Target, Next to BRCA1 central domain-containing protein from a Chloroflexota bacterium (possibly a single domain): MPAASLNQGLLAGWHSTWQGQSPYLAMKPGQVADFWIRFSNSGTETWQRGVWGRQANLGFNGDNKLPYRLGMAVNWLWDDRIATTTAETVAPGEIAEFRFSLRAPIYPGTYRFDLRPVIDGTTWLEDQGVFWLIAVN

Starting minibinder, 66 residues: NDSPSSESARIRRALAQLAQPGVNPKAKIKILKYILKNYPDYLTDEDKKTAKKMLKEAIKKYKKSQ

In silico complex, binder last:
């Protein structure tokens, strides 16, 4: 009998699909606001918070640290990882939610930040082209 | 996944996001102006027309709420 497909699909078992996000905002300099974003677990591996190599984190695409340097962090995991899942476990087919806050930079302008889920220790998940535009006035 | 046509799709998604309920007119005005200024090469002529129409509507709505 042929070998089970387990061995061909470890990284292939890690997939996400964007399911929605909170709206773009106008913010005053230094204002803190709350955001959410949802991804379905469209892979075959269960996401498990608290387990290295199975925890899904919301990362700035390309490990971009500029939002941290602009002072935007509010209780983030660290400078390029903003949040993890609200649920401890996200099984295949389930929808994960990431909730986070950020502080608007002190300089007026429109800011874009691109996000992407990552299973730290294992793989980045799909770049779904997700970003926010925040107008700071 | 990150081709130039992929960025066009991302900017088109941003326009769709701005059309959703819950985006206040002030945010629409500022963000649509930003998109039109900074990403014109990723917009078709139809996208630009839609964005400009949305901008005019947001300005009208904002003025009436003042």
């Amino acid at each position: 009998m042929p070998a089970a497909s387990l061995n061909q699909g470890l990284l292939a078992g890690w997939h996400s699909t964007w399911q929605g996000q909170s709206p773009y905002l106008a913010m005053k300099p230094g204002q803190v606001a709350d955001f959410w974003i949802r991804f379905s677990n469209s892979g075959t591996e269960t996401w498990q918070r608290g387990v290295w190599g199975r925890q899904a984190n919301l990362g700035f695409n390309g490990d971009n640290k500029l939002p941290y340097r602009l002072g935007m962090a509010v209780n983030w995991l660290w400078d390029d990882r903003i949040a993890t899942t609200t649920a401890e476990t996200v099984a295949p087919g389930e929808i994960a939610e990431f909730r986070f806050s950020l502080r608007a930079p002190i300089y007026p302008g429109t800011y874009r930040f691109d996000l992407r889920p990552v299973i730290d220790g294992t793989t980045w998940l799909e770049d779904q082209g997700v970003f926010w535009l925040i107008a700071v006035n | 996944n990150d081709s130039p046509s992929s960025e066009s799709a991302r900017i088109r998604r941003a326009l769709a996001q701005l059309a959703q309920p819950g985006v206040n007119p002030k945010a629409k005005i500022k963000i649509l102006k930003y998109i039109l200024k900074n990403y014109p090469d990723y917009l078709t002529d139809e996208d630009k027309k839609t964005a400009k129409k949305m901008l005019k509507e947001a300005i009208k709505k904002y003025k009436k709420s003042q």

All structures and binding outcomes here are predictions, with no experimental measurements behind them.

## Variant 1

The starting design, the first baseline, received A to I at position 14 and A to D at position 27. Binder A14, in helix 1, had rested against target Y24 and F131, and A27, in helix 2, against target A26. The pair was predicted to impair binding greatly and was dropped. No reliable complex emerged; crowding or a poorly accommodated charge may have been responsible.

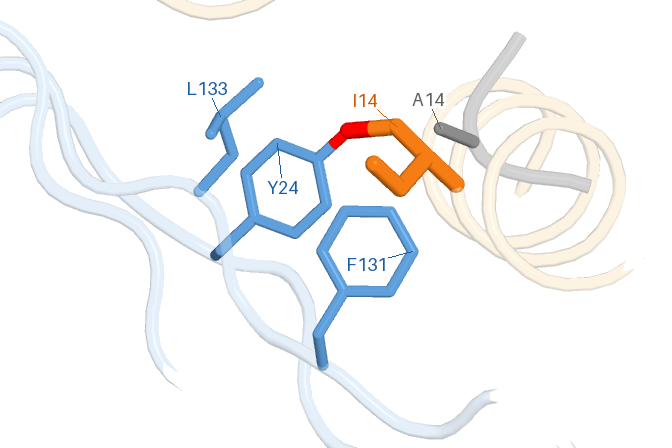
A to I at position 14, with the old side chain gray, the new one orange, and target Y24, F131 and L133 blue. These views use one predicted model apiece and draw its polar contacts as dashes; some don't hold up in repeat predictions, and the text doesn't count them.

## Variant 2

A to E at position 27 alone replaced the alanine beside target A26. The variant ranked far lower and was discarded. Its placement was uncertain, but a long, charged side chain plausibly suited this close contact less than a methyl group did.

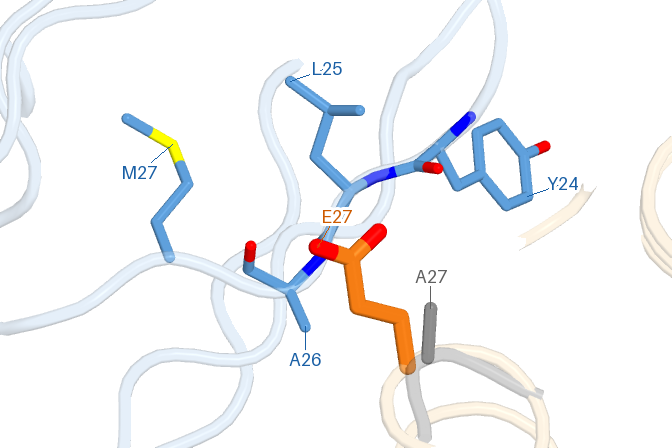
A to E at position 27, overlaid on the baseline pose near target Y24, L25 and A26.

## Variant 3

Q to N at position 17 shortened a helix 1 side chain that lay against target Y24. It was predicted to bind worse and was not kept. The model gave no dependable arrangement. Since the amide was preserved, lost reach may have mattered.

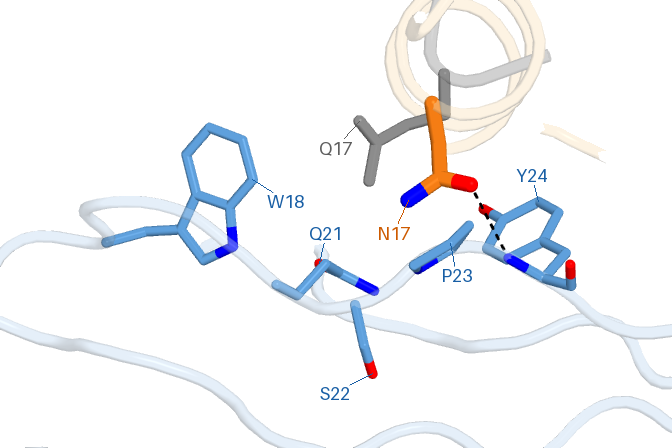
Q to N at position 17, with target W18, Q21 and Y24.

## Variant 4

E to S at position 7 replaced the helix 1 glutamate that formed a salt bridge with target R112. The substitution was predicted to diminish binding sharply and was rejected. New contacts could not be assigned, but a short, neutral serine presumably forfeited the charge pairing.

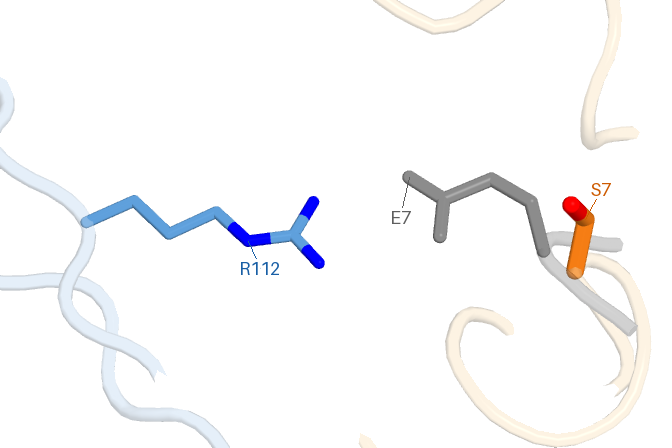
E to S at position 7, with target R112.

## Variant 5

Helix 2 received K to I at position 30 and Y to M at position 39. Binder K30 had touched target A135 and N137, while Y39 had hydrogen-bonded to target R112. The variant ranked far below the baseline, which stood. It could not be placed reliably. Losing the tyrosine hydroxyl or the lysine's flexible reach could explain the result.

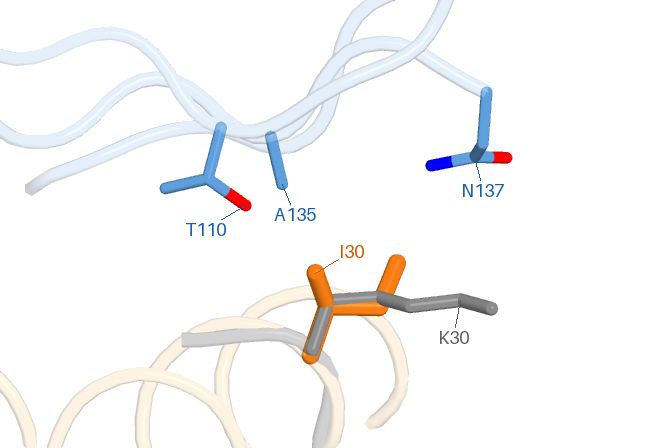
K to I at position 30, with target T110, A135 and N137.

## Variant 6

Q to H at position 17 accompanied Y to H at position 34. The glutamine had contacted target Y24, and the helix 2 tyrosine target T110 and L133. The pair was predicted to impair binding and was set aside. The geometry was unresolved; histidine may have covered L133 less well or fitted poorly beside Y24.

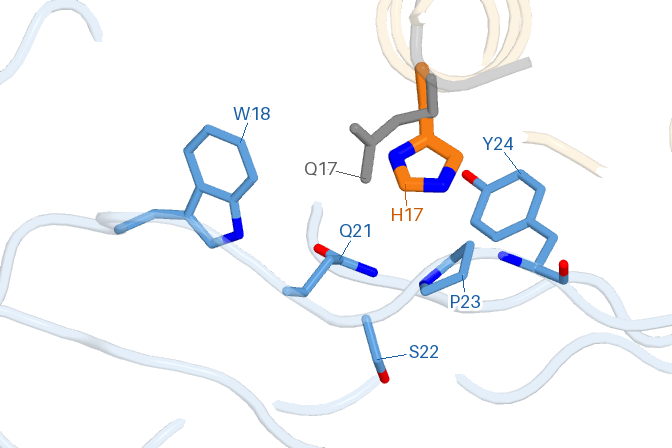
Q to H at position 17, with target W18, Q21 and Y24.

## Variant 7

E to T at position 7 exchanged the salt-bridge partner of target R112. This variant was predicted to bind much worse and was dropped. No trustworthy pose resulted. Like serine, threonine lacks both the charge and the length of glutamate, suggesting a shared cause.

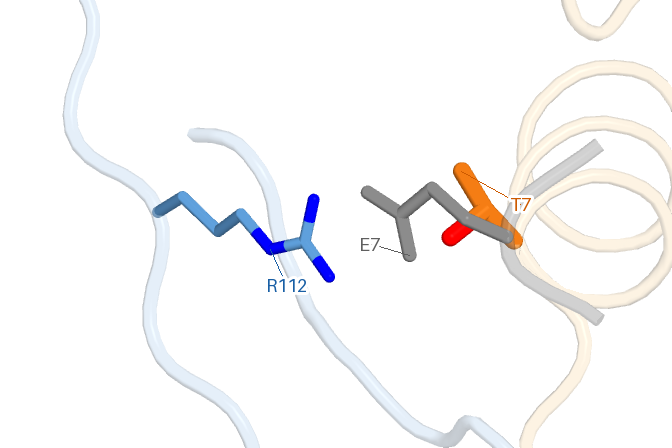
E to T at position 7, with target R112.

## Variant 8

R to K at position 10 altered a helix 1 residue that paired with target D127, touched G129 and sat near the like-charged R112. The substitution was predicted to improve binding and entered the baseline. Lysine kept those neighbours, added a salt bridge to target D114 and lay against F131. Its compact charged tip probably fitted between the aspartates better than arginine's broad guanidinium group.

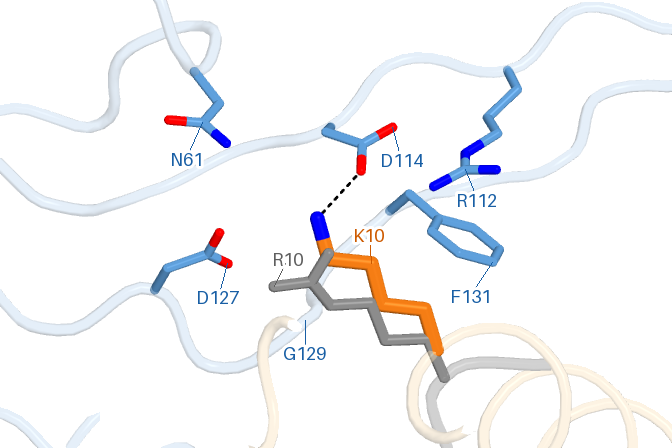
R to K at position 10, with target R112, D114, D127 and F131.

## Variant 9

E to P at position 7 replaced the glutamate paired with target R112. The variant ranked far lower than the new baseline and was discarded. Its binding mode was uncertain. Proline cannot form the salt bridge and, lacking a backbone amide hydrogen, may also have disturbed helix 1.

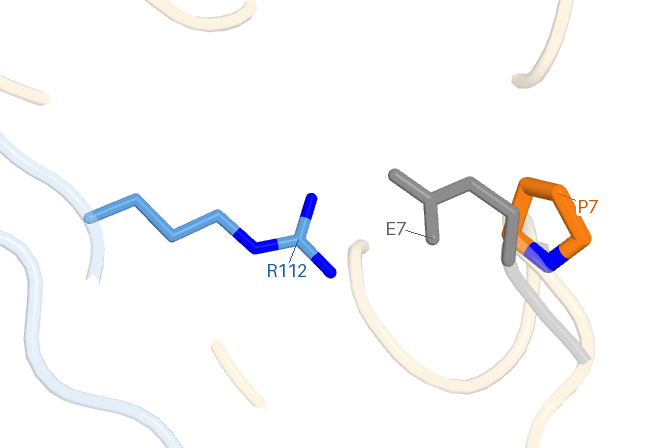
E to P at position 7, overlaid on the baseline pose near target R112.

## Variant 10

I to V at position 11 was combined with Y to Q at position 39. Binder I11, in helix 1, had only grazed target R112 and F131, and Y39 had hydrogen-bonded to R112. The combination was predicted to diminish binding greatly and was not retained. No credible complex was obtained, though either shorter side chain might have fallen out of reach of the target.

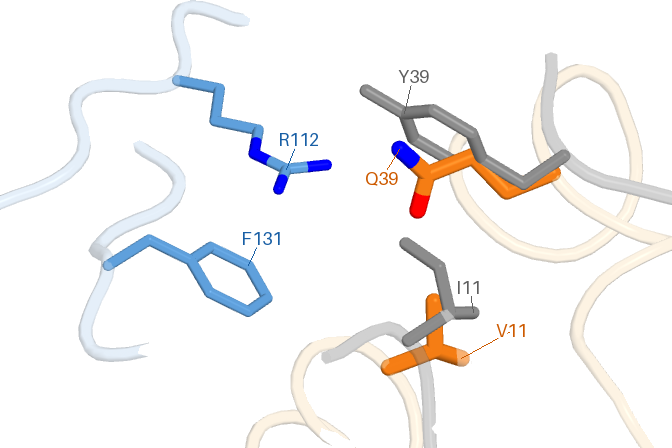
I to V at position 11 and Y to Q at position 39, with target R112 and F131.

## Variant 11

S to N at position 5 changed a loop residue touching target D127, and E to D at position 7 shortened the partner of target R112. The variant was predicted to bind far worse and was rejected. Its contacts remained undetermined. Aspartate may have had the charge without the reach, although the loop substitution could also have contributed.

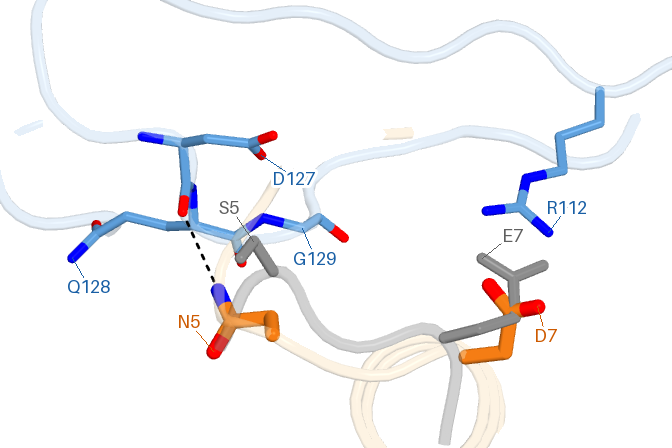
S to N at position 5 and E to D at position 7, with target R112 and D127.

## Variant 12

P to M at position 4 came with Y to F at position 39. The loop proline had brushed target D127, Q128 and G129, and the tyrosine had hydrogen-bonded to target R112. The pair ranked much lower and was dropped. Placement was unreliable. Loss of the hydroxyl was a plausible cause, as was a more flexible loop.

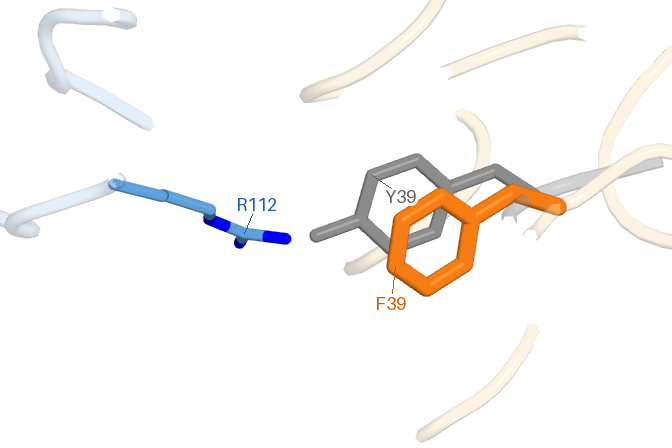
Y to F at position 39, overlaid on the baseline pose near target R112.

## Variant 13

L to K at position 18 and I to V at position 31 changed one residue in each helix. Both had contacted target Y24, and the isoleucine also met target L133. Together they were predicted to impair binding severely, and neither was kept. The model offered no firm pose. Adding charge or removing bulk probably weakened this hydrophobic cluster.

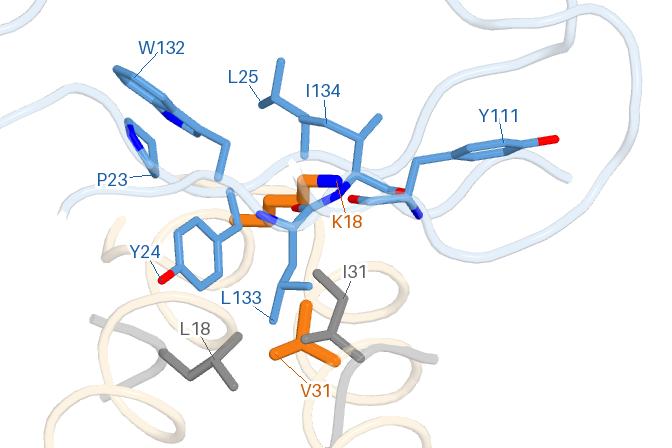
L to K at position 18 and I to V at position 31, overlaid on the baseline pose near target Y24 and L133.

## Variant 14

Helix 1 received K to P at position 10 and A to L at position 14. The lysine had bridged target D114 and D127 and touched G129 and F131; the alanine had faced target Y24 and F131. The variant ranked far lower and was discarded. Its structure on the target was uncertain. Lost salt bridges, a proline kink or crowding by leucine could each have contributed.

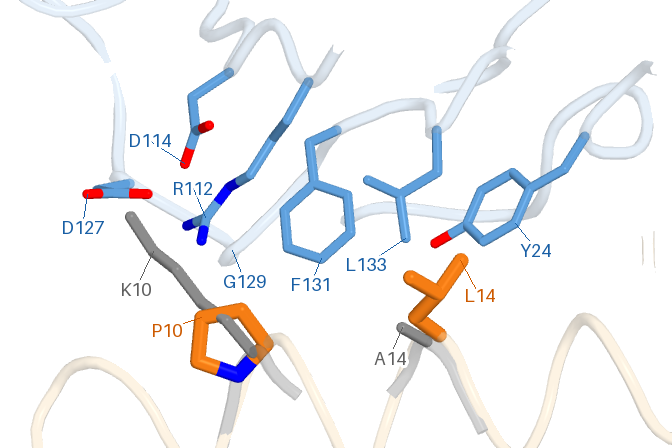
K to P at position 10 and A to L at position 14, overlaid on the baseline pose near target Y24, D114, D127 and F131.

## Variant 15

Q to E at position 17 placed a charge on a residue that, in this baseline, touched target W18, Q21 and Y24. It was predicted to bind much worse and was rejected. No dependable contacts emerged. Because the shape hardly changed, the likely cost was a negative charge in partly aromatic surroundings.

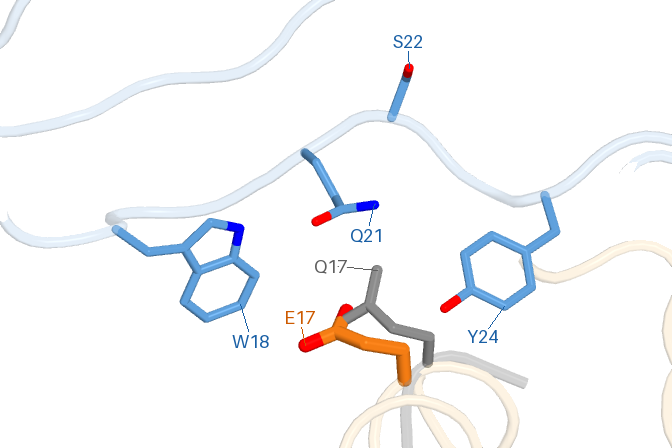
Q to E at position 17, with target W18, Q21 and Y24.

## Variant 16

I to M at position 11 replaced a side chain in marginal contact with target R112 and F131. The substitution was predicted to boost binding and was carried forward. Methionine settled against F131, probably because its longer, unbranched chain could reach the ring. Elsewhere, binder K30 gained a hydrogen bond to target N137, while binder K10 lost its salt bridge to target D127.

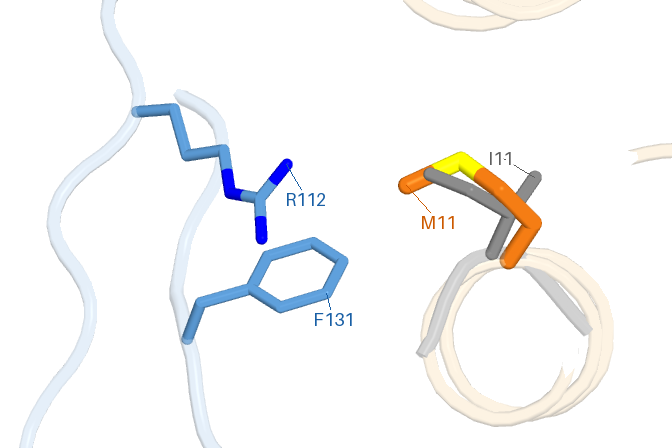
I to M at position 11, with target R112 and F131.

## Variant 17

Helix 2 received K to L at position 26 and K to R at position 30. Binder K26 had skimmed target N137, while K30 had contacted target A135 and hydrogen-bonded to N137. The variant ranked higher and became the baseline. Leucine made only slight contact with target A26, and arginine reproduced the interactions of K30. These contacts did not explain the gain, and neither substitution was tested alone.

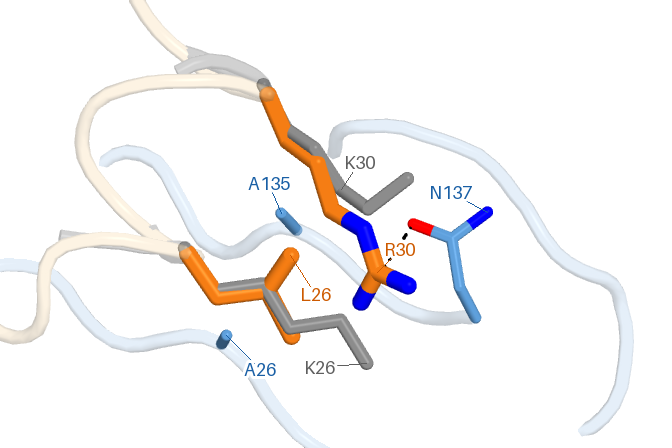
K to L at position 26 and K to R at position 30, with target A26, A135 and N137.

## Variant 18

P to F at position 4 was paired with I to V at position 31. The proline had by now come to rest on target Q128, and the isoleucine lay against target Y24 and L133. The pair was predicted to diminish binding strongly and was dropped. No reliable pose was found. Valine was shared with variant 13, hinting at a cost of reduced packing, but its effect was never isolated.

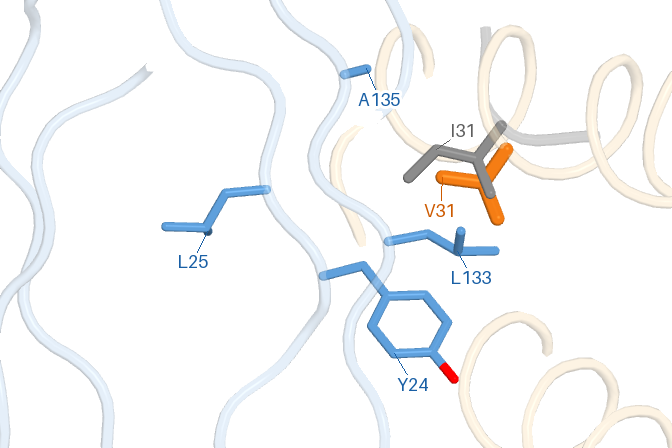
I to V at position 31, with target Y24 and L133.

## Variant 19

A to L at position 14 and A to Y at position 27 enlarged two alanines, the first against target Y24 and F131, the second against target L25 and A26. The variant was predicted to bind far worse, and the baseline stood. Its placement was uncertain; either bulky side chain may have held its helix away from the target.

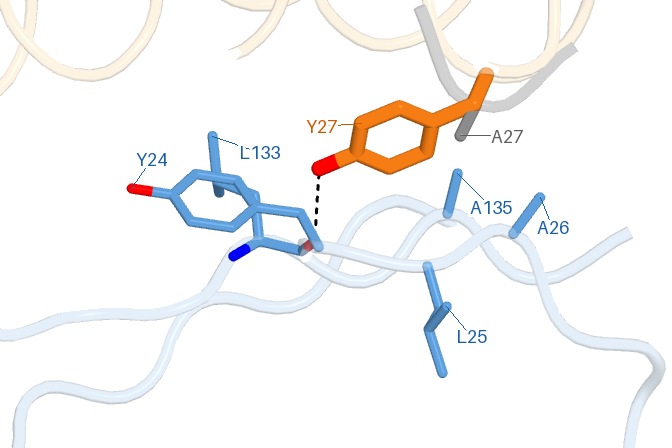
A to Y at position 27, with target Y24, L25 and A26.

## Final design and target preferences

The best design came from variant 17: NDSPSSESAKMRRALAQLAQPGVNPLAKIRILKYILKNYPDYLTDEDKKTAKKMLKEAIKKYKKSQ

It carried R to K at position 10, I to M at position 11, K to L at position 26 and K to R at position 30. It ranked far above the start, with a confidently predicted interface.

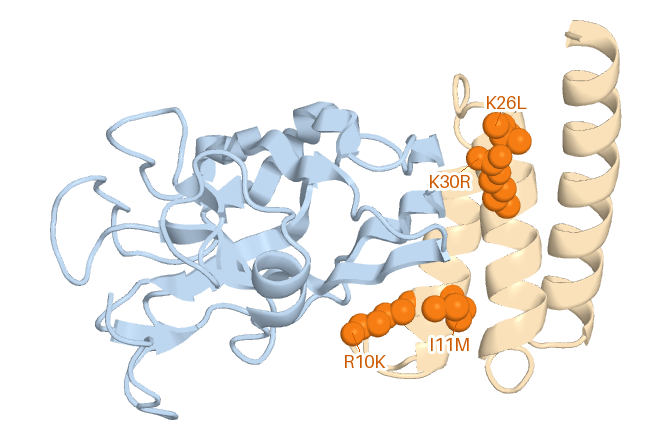
The final complex, with the target pale blue, the binder pale orange and side chains that differ from the start as orange spheres.

The predictions favored a close-fitting hydrophobic core over target Y24, F131 and L133, supplied by binder M11, A14, L18, I31, Y34 and I35, with a small A27 alongside. Around it, they favored glutamate at position 7 and tyrosine at 39 to engage target R112, lysine at 10 to pair with target D114, and neutral glutamine at 17. Binder R13, never varied, hydrogen-bonded to the backbone of target Q128 and G129, and binder R30 to target N137.

Single substitutions argued against replacing binder E7, shortening Q17, or placing glutamate at position 17 or 27. Paired substitutions suggested, less firmly, avoiding bulk at 14 and 27, proline at 10, charge at 18, a smaller residue at 31 and loss of the hydroxyl at 39.